The binder covers a patch of a bacterial Fe-S oxidoreductase where tyrosines from a loop and a strand sit among charged side chains. In the starting design, an 84-residue minibinder, helix 2 makes most of the contacts, while helix 1 reaches a pair of acidic target residues.

Target sequence: MNSGRKFYQDGLRFQCQGDGKCCVTRGRYGYVYLSFNDRRRLAAHFGISTVQFTERYAVKEDGLYLLRYEDKDCPFLAQGRCAVYEARPWQCRTWPFWPENMNKRVWEHEVLAYCPGAGKGRLYTAEEIEDILKKKKDVGS

Starting binder: MPPHVRRAFRHLARFANRNSGYDTSKTDDLGVLHRMFVQQANHNPEFDLSRLDDLREFMRRFGRDFGGFTPEQVEQFMREFRRQ

This is the structural model for those sequences.
């Protein structure tokens, strides 16, 4: 049974500021997960096959496809911005509305402290947030 | 992740497949579990997950979030992991 006491029941504000902060690895383990749909979308953006994109831009680790990094910065970070913004993977497209961020402590102390767009812009309703959270299982490999 | 932490995650994936609603042969379920494990490790850097005492406490505190593991299941997880 739902509790009806989610901290986001009145919604949360967000507007991407184009700052490229989600394109820089944080914490000791930073990963961008690339579902099949993500790889297909990015491949189309580059005008190559999904197989070609995957071989060039992804690594397979522990049964998952992860974006290939040479250093802490995303390979698509260019001039402080995401060079593939319109083709962003689901993970990047749904920031900050991830299951692990839907805790009041994490939101207030991690998300708001890090992301200049968090707490600003339009209101995402609780229903919209829950729809985004549900789709994490709809972006298969 | 370092090899010893990856070993802990691989065990978690197998354990969750047997003892929760996850089907970790499916990439979506595996990805959700991997992301949740990584995020908890990042948010709690005081845990050295290569140490058995730290891994036990990590699982005790966060195992409910990963797959709804009961305290009894966390102890089973640790027993299996210790036997390698």
């Amino acid at each position: 049974m739902n509790s009806g006491r989610k901290f986001y029941q009145d919604g949360l504000r967000f507007q991407c500021q184009g700052d490229g902060k989600c394109c820089v690895t944080r914490g000791r383990y930073g990963y961008v997960y690339l579902s099949f749909n993500d790889r297909r979308r990015l491949a189309a953006h580059f005008g190559i096959s999904t197989v070609q994109f995957t071989e060039r831009y992804a690594v397979k680790e522990d049964g998952l496809y992860l974006l290939r990094y040479e250093d802490k910065d995303c390979p698509f970070l260019a001039q402080g911005r995401c060079a593939v913004y319109e083709a962003r993977p689901w993970q990047c497209r749904t920031w900050p509305f991830w299951p692990e961020n839907m805790n009041k402590r994490v939101w207030e102390h991690e998300v708001l402290a890090y992301c200049p767009g968090a707490g600003k812009g339009r209101l995402y309703t609780a229903e919209e947030i829950e729809d985004i959270l549900k789709k994490k299982k709809d972006v298969g490999s | 992740m370092p090899p010893h932490v990856r070993r802990a995650f691989r065990h978690l994936a197998r354990f969750a497949n047997r003892n929760s609603g996850y089907d970790t042969s499916k990439t979506d379920d595996l990805g959700v579990l991997h992301r949740m494990f990584v995020q908890q490790a990042n948010h709690n850097p005081e845990f050295d997950l290569s140490r058995l005492d730290d891994l036990r406490e990590f699982m005790r505190r966060f195992g409910r979030d990963f797959g709804g593991f009961t305290p009894e299941q966390v102890e089973q997880f640790m027993r299996e992991f210790r036997r390698q």

All structures and outcomes here are computed predictions, untested by experiment. Each trial edits the best design so far, called the baseline. Target residues are labelled as such; all others belong to the binder.

## Trial 1: Arg6 and His34

The edits are p.Arg6Thr and p.His34Leu. Arg6, on helix 1, forms salt bridges with target Glu61 and Asp62. His34, on helix 2, lies against target Tyr31, Tyr33 and Leu64 and hydrogen-bonds to target Tyr33. The variant is predicted to bind far less tightly than the baseline. No reliable pose emerges. Losing either polar interaction could be responsible.

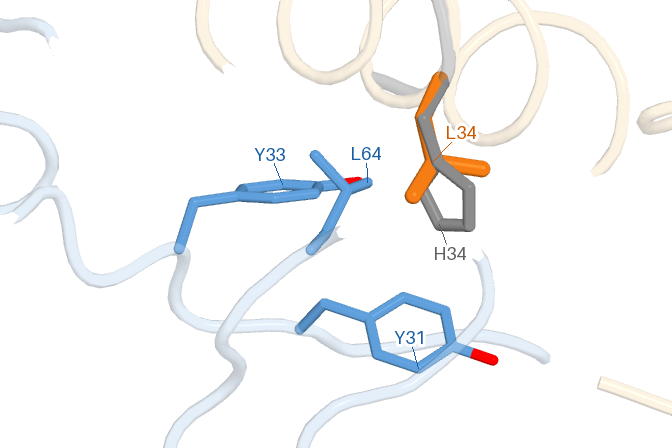
The p.His34Leu variant is laid onto the earlier pose beside target Tyr31, Tyr33 and Leu64, with the old side chain gray, the new orange and target residues blue. These views use one predicted model apiece and draw its polar contacts as dashes; a bond that most other predictions lack is treated as absent in the text.

## Trial 2: Val32 and His34

Here p.Val32Trp enlarges a helix 2 residue that grazes target Lys136, while p.His34Phe replaces the histidine bonded to target Tyr33. The pair likely disfavors complex formation strongly. The binder cannot be placed with confidence. Phenylalanine keeps a ring but lacks hydrogen-bonding nitrogens, which may matter, as may tryptophan's bulk.

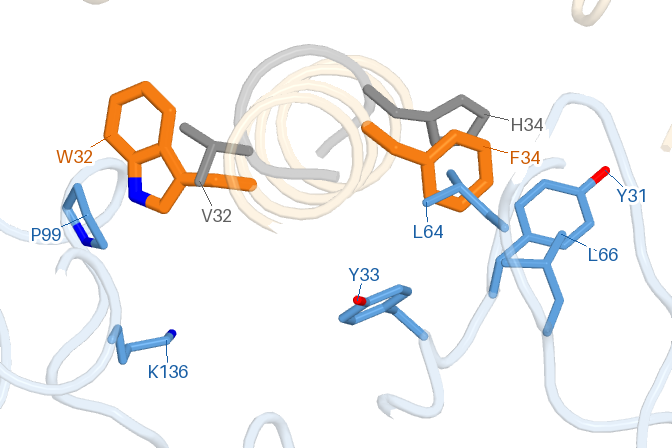
The p.His34Phe and p.Val32Trp edits appear with target Tyr31, Tyr33, Leu64, Pro99 and Lys136.

## Trial 3: His43

The single edit p.His43Arg alters a helix 2 residue resting against target Glu110. This form is predicted to grip the target more tightly, and it becomes the baseline. Arg43 keeps the contact and adds a salt bridge, probably because arginine is reliably positive where histidine is mostly neutral.

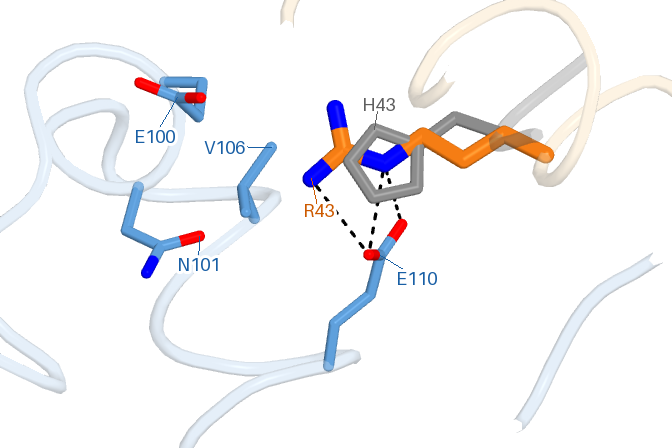
The p.His43Arg edit is shown with target Glu100, Asn101, Val106 and Glu110.

## Trial 4: Asp28 and Arg35

On helix 2, p.Asp28Lys reverses a charge beside target Lys137, and p.Arg35His replaces an arginine that contacts target Tyr33 and pairs with target Glu100. The change hurts predicted binding and is dropped. Lys28 meets target Asp138, while His35 keeps target Tyr33 but trades the salt bridge for a hydrogen bond. The lost charge pairing is one plausible cause.

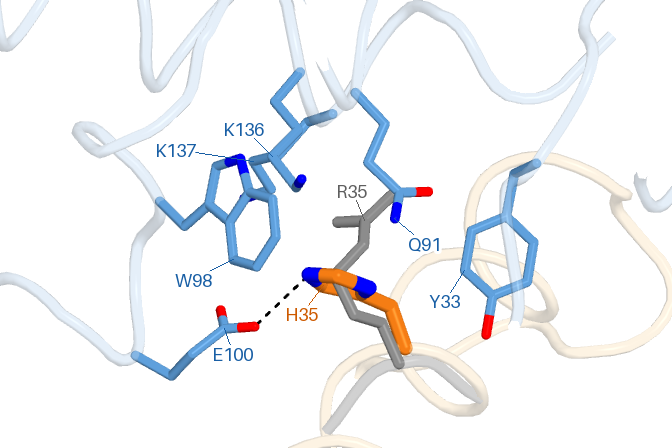
The p.Arg35His edit is shown with target Tyr33, Gln91, Trp98 and Glu100.

## Trial 5: Arg6 and Val32

The edit p.Arg6Tyr removes the charge facing target Glu61 and Asp62, and p.Val32Lys adds one at a position with no lasting contact. The variant is expected to bind far less tightly than the baseline. Its placement is uncertain. As in trial 1, losing Arg6's salt bridges is a suspect, though neither trial isolates it.

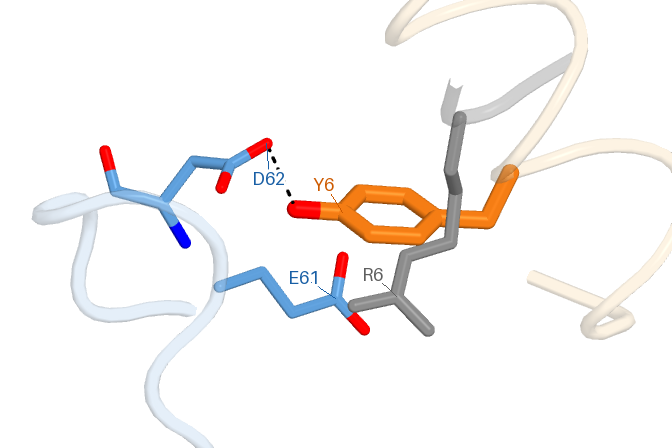
The p.Arg6Tyr edit appears with target Glu61 and Asp62.

## Trial 6: Gly31 and Phe47

With p.Gly31Met, a helix 2 position that only brushes target Tyr33 and Leu64 gains a side chain. Alongside it, p.Phe47Leu changes a loop residue with a backbone hydrogen bond to target Arg28. The pair likely favors complex formation, and both edits are carried forward.

Met31 settles against target Tyr33, Leu47 makes no lasting contact, and Asp28 now pairs with target Lys135. Methionine may fill empty space, and it generally suits a helix better than glycine, but its contribution is not isolated.

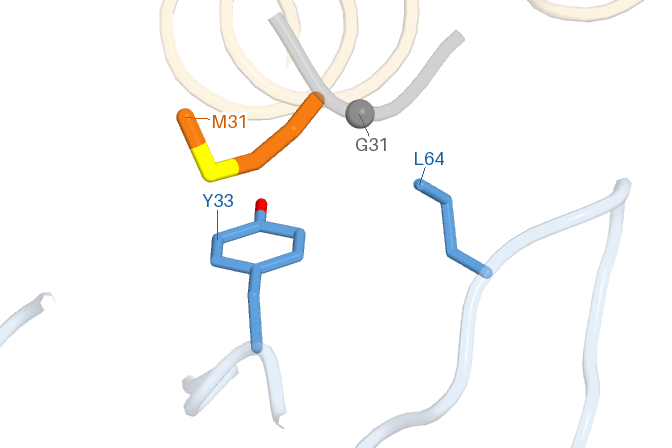
The p.Gly31Met edit is shown with target Tyr33 and Leu64.

## Trial 7: His34 and Pro45

The edit p.His34Val shortens the residue nestled against target Tyr31, Tyr33 and Leu64, and p.Pro45Trp replaces a loop proline that skims target Arg28. This form is predicted to grip far less tightly. The binder shifts, and neither new residue holds a contact. Valine may be too short and nonpolar to stand in for histidine, though the loop edit could also contribute.

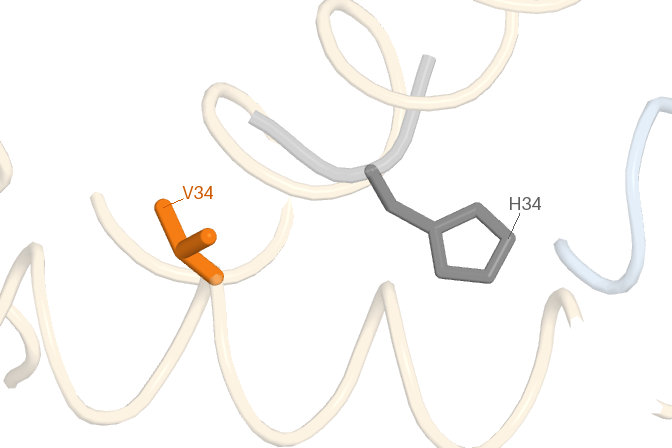
For p.His34Val, the old binder is laid onto the new pose, with no target residue near enough to draw.

## Trial 8: Leu30

The edit p.Leu30Pro replaces a helix 2 leucine lying against target Gly63 and Leu64. The change hurts predicted binding badly. Pro30 has no stable contact, and His34 also loses touch with target Leu64. The missing hydrophobic packing probably matters, and proline, lacking a backbone amide hydrogen, may also distort the helix.

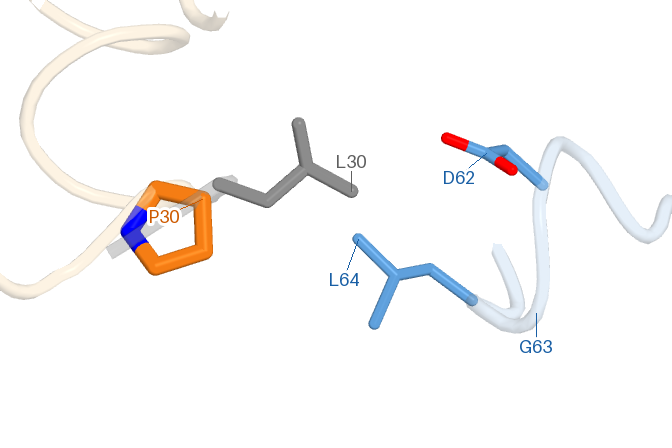
The p.Leu30Pro edit appears with target Asp62, Gly63 and Leu64.

## Trial 9: Ala41 and Asn42

Late in helix 2 come p.Ala41Glu and p.Asn42Ile. Ala41 touches target Tyr29, and Asn42 hydrogen-bonds to the backbone of target Arg26, Arg28 and Tyr29. The variant is expected to bind far less tightly than the baseline. Glu41 gains a salt bridge to target Arg28, but Ile42 merely leans on the loop. The new charge pair seemingly cannot make up for an amide that holds exposed backbone.

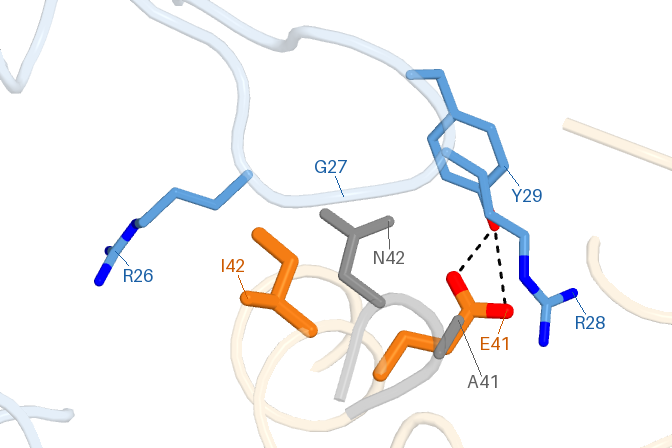
The p.Asn42Ile and p.Ala41Glu edits are shown with target Arg26, Gly27, Arg28 and Tyr29.

## Trial 10: Met31 and His34

The edits p.Met31Trp and p.His34Trp replace two residues that both contact target Tyr33. Together they likely disfavor complex formation by a wide margin. No dependable pose results, so contacts offer no explanation. Two large rings a helical turn apart may simply crowd this surface.

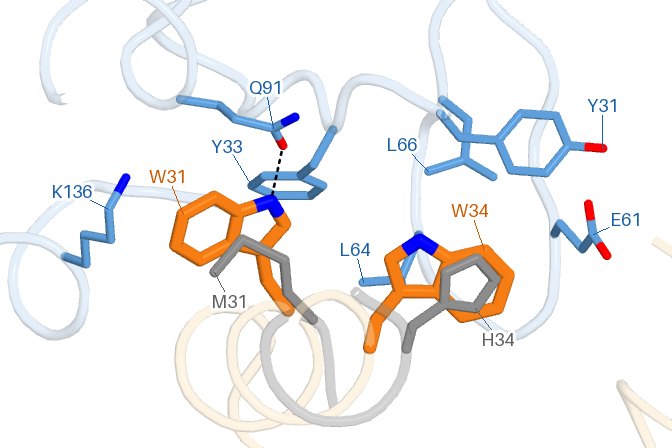
The p.His34Trp and p.Met31Trp edits appear with target Tyr31, Tyr33, Leu64 and their neighbors.

## Trial 11: Arg10 and Arg35

Here p.Arg10Tyr replaces a helix 1 salt-bridge partner of target Asp62, and p.Arg35Lys alters the residue spanning target Tyr33, Trp98 and Glu100. This form is predicted to grip less tightly. Lys35 retains the salt bridge to target Glu100, whereas Tyr10 offers target Asp62 a hydrogen bond without a charge. Asp28 also loses target Lys135. Weaker charge pairing may explain the drop.

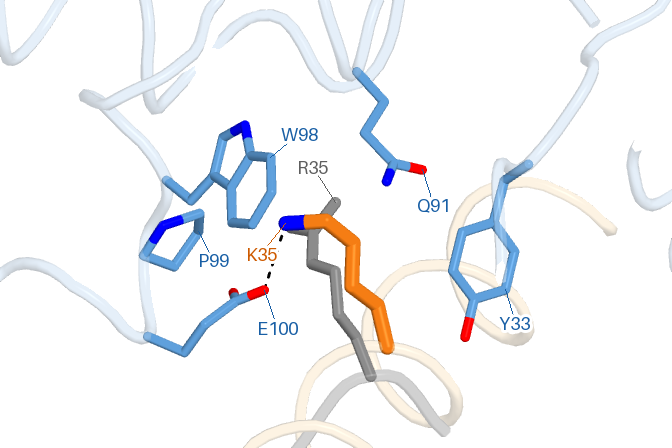
The p.Arg35Lys edit is shown with target Tyr33, Gln91, Trp98 and Glu100.

## Trial 12: Met1 and Arg43

The edit p.Met1Phe changes the terminal residue lying on target Tyr29 and Tyr31, and p.Arg43Asn removes the charge paired with target Glu110. The change hurts predicted binding severely. Phe1 still meets both tyrosines but loses a backbone hydrogen bond, and Asn43 only hydrogen-bonds to the glutamate. With trial 3, this suggests that positive charge matters at position 43.

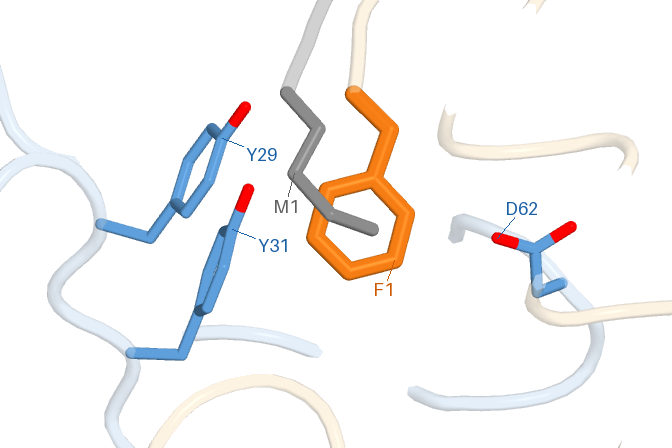
The p.Met1Phe edit appears with target Tyr29, Tyr31 and Asp62.

## Trial 13: Asp28 and Asn42

With p.Asp28Gln, the partner of target Lys135 becomes neutral, while p.Asn42Tyr replaces the amide bonded to the target's loop backbone. The variant is expected to bind less tightly than the baseline. Gln28 rests against target Lys137, and Tyr42 scarcely reaches target Gly27. As in trial 9, the missing hydrogen bonds are a likely cost.

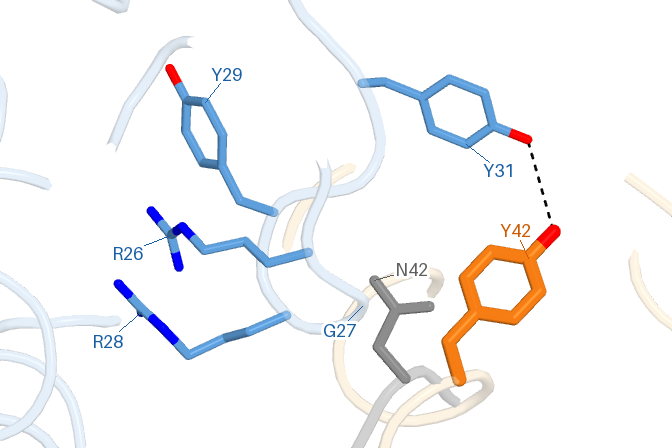
The p.Asn42Tyr edit is shown with target Arg26, Gly27, Arg28, Tyr29 and Tyr31.

## Trial 14: Asp28 and Val38

The edit p.Asp28Phe replaces the aspartate paired with target Lys135, and p.Val38Phe enlarges a helix 2 residue touching target Tyr29 and Tyr31. The pair likely favors complex formation and enters the baseline.

Phe28 lies against the lysine without a salt bridge, and Phe38 contacts both tyrosines as Met1 leaves them. Val32 now reaches target Pro99, and Gln39 hydrogen-bonds to target Glu100. Broader aromatic packing may outweigh the losses, though neither edit can be credited alone.

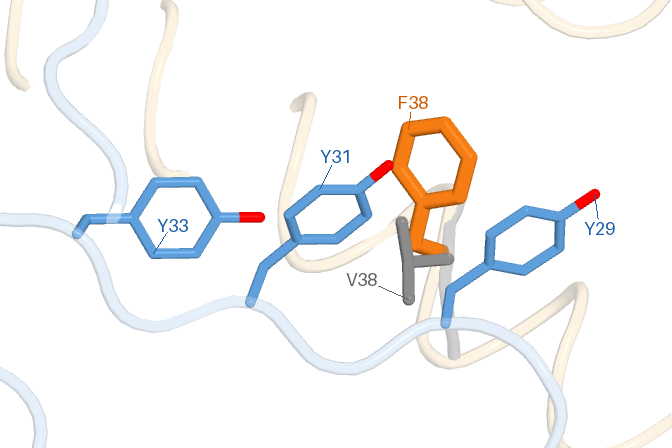
The p.Val38Phe edit appears with target Tyr29, Tyr31 and Tyr33.

## Trial 15: Leu30 and Asp65

Here p.Leu30Asp puts a charge where leucine meets target Leu64. On helix 3, p.Asp65Lys reverses a charge that pairs with target Arg105, beside target Asn103 and Val106. This form is predicted to grip far less tightly. Lys65 finds a salt bridge with target Glu110, but Asp30 holds no contact. Echoing trial 8, position 30 seems to need leucine's hydrophobic reach.

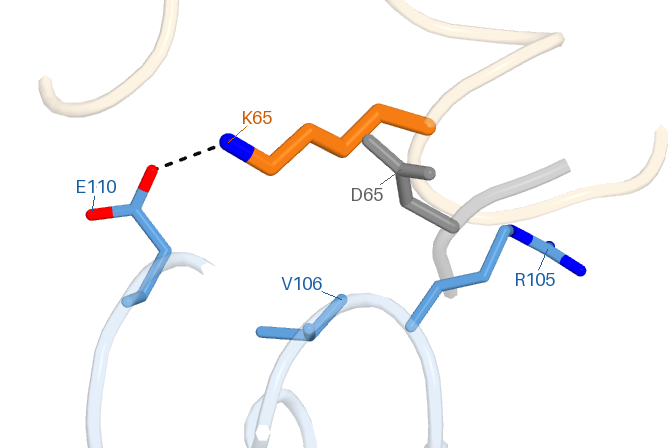
The p.Asp65Lys edit is shown with target Arg105, Val106 and Glu110.

## Trial 16: Asp65 and Gln76

The edit p.Asp65Glu lengthens the acidic partner of target Arg105, and p.Gln76Arg changes a helix 4 residue with no lasting target contact. The change is about neutral for predicted binding, so the baseline stays. Glu65 keeps the salt bridge but sits near the like charge of target Glu110, and Arg76 stays clear of the interface. Preserving the charge pair probably makes the swap tolerable.

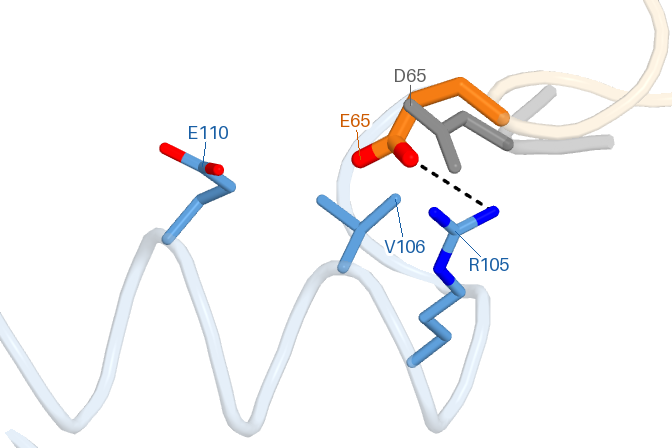
The p.Asp65Glu edit appears with target Arg105, Val106 and Glu110.

## Trial 17: His34 and Phe66

The edit p.His34Arg replaces the histidine bonded to target Tyr33, and p.Phe66Ile trims a helix 3 residue lying against target Glu100. The variant is expected to bind less tightly than the baseline.

Arg34 keeps the hydrogen bond and adds salt bridges to target Glu61 and Asp62, but loses target Tyr31. Ile66 makes no stable contact. Lost packing may outweigh the new bridges. The drop is milder than with the other His34 variants, perhaps because the hydrogen bond survives.

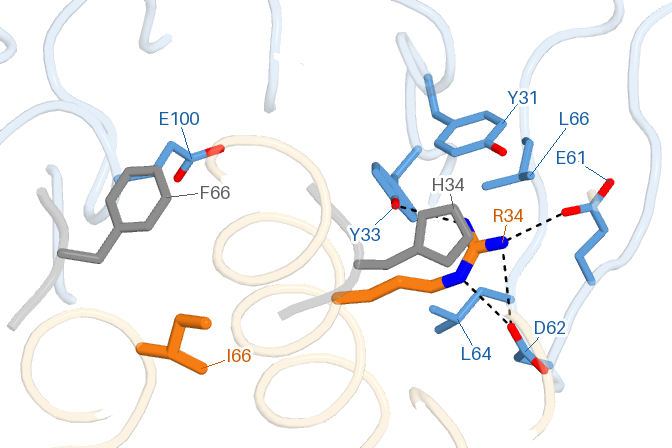
The p.His34Arg and p.Phe66Ile edits are shown with target Tyr31, Tyr33, Glu61, Asp62, Leu64 and Glu100.

## The best design and its interface

The trial 14 design ranks highest, and its predicted binding is far better than that of the start. It carries p.Asp28Phe, p.Gly31Met, p.Val38Phe, p.His43Arg and p.Phe47Leu.

Final binder: MPPHVRRAFRHLARFANRNSGYDTSKTFDLMVLHRMFFQQANRNPELDLSRLDDLREFMRRFGRDFGGFTPEQVEQFMREFRRQ

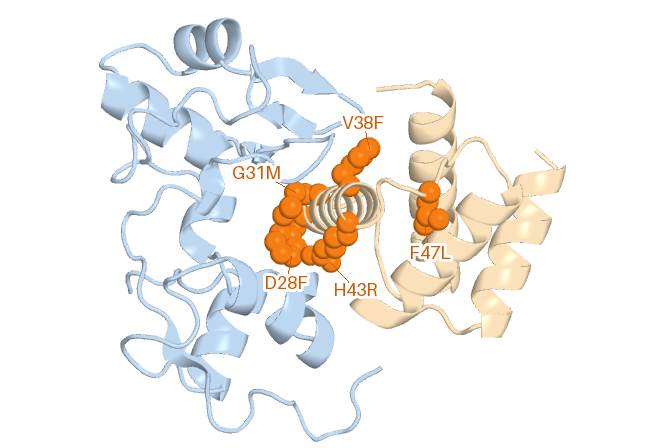
The final complex shows the target in pale blue and the binder in pale orange, with side chains that differ from the start as orange spheres.

The predictions favor a helix 2 that lays hydrophobic side chains along the target: Leu30 on target Leu64, Met31 on target Tyr33, Phe38 on target Tyr29 and Tyr31, and Phe28 against target Lys135. Among them belong two closely fitted polar residues, His34 bonding to target Tyr33 and Asn42 holding the backbone of the target loop.

Around this core, they favor complementary charges: Arg6 and Arg10 at target Asp62, Arg35 at target Glu100, Arg43 at target Glu110, and an acid at position 65 facing target Arg105. Only positions 30 and 43 are tested alone, so the other preferences are inferred from paired edits.

The predictions argue against proline or aspartate at position 30, nonpolar or bulky replacements for His34 and Asn42, and removing the arginines that face target acids. They also disfavor adding a salt bridge at the expense of the central packing and hydrogen bonds.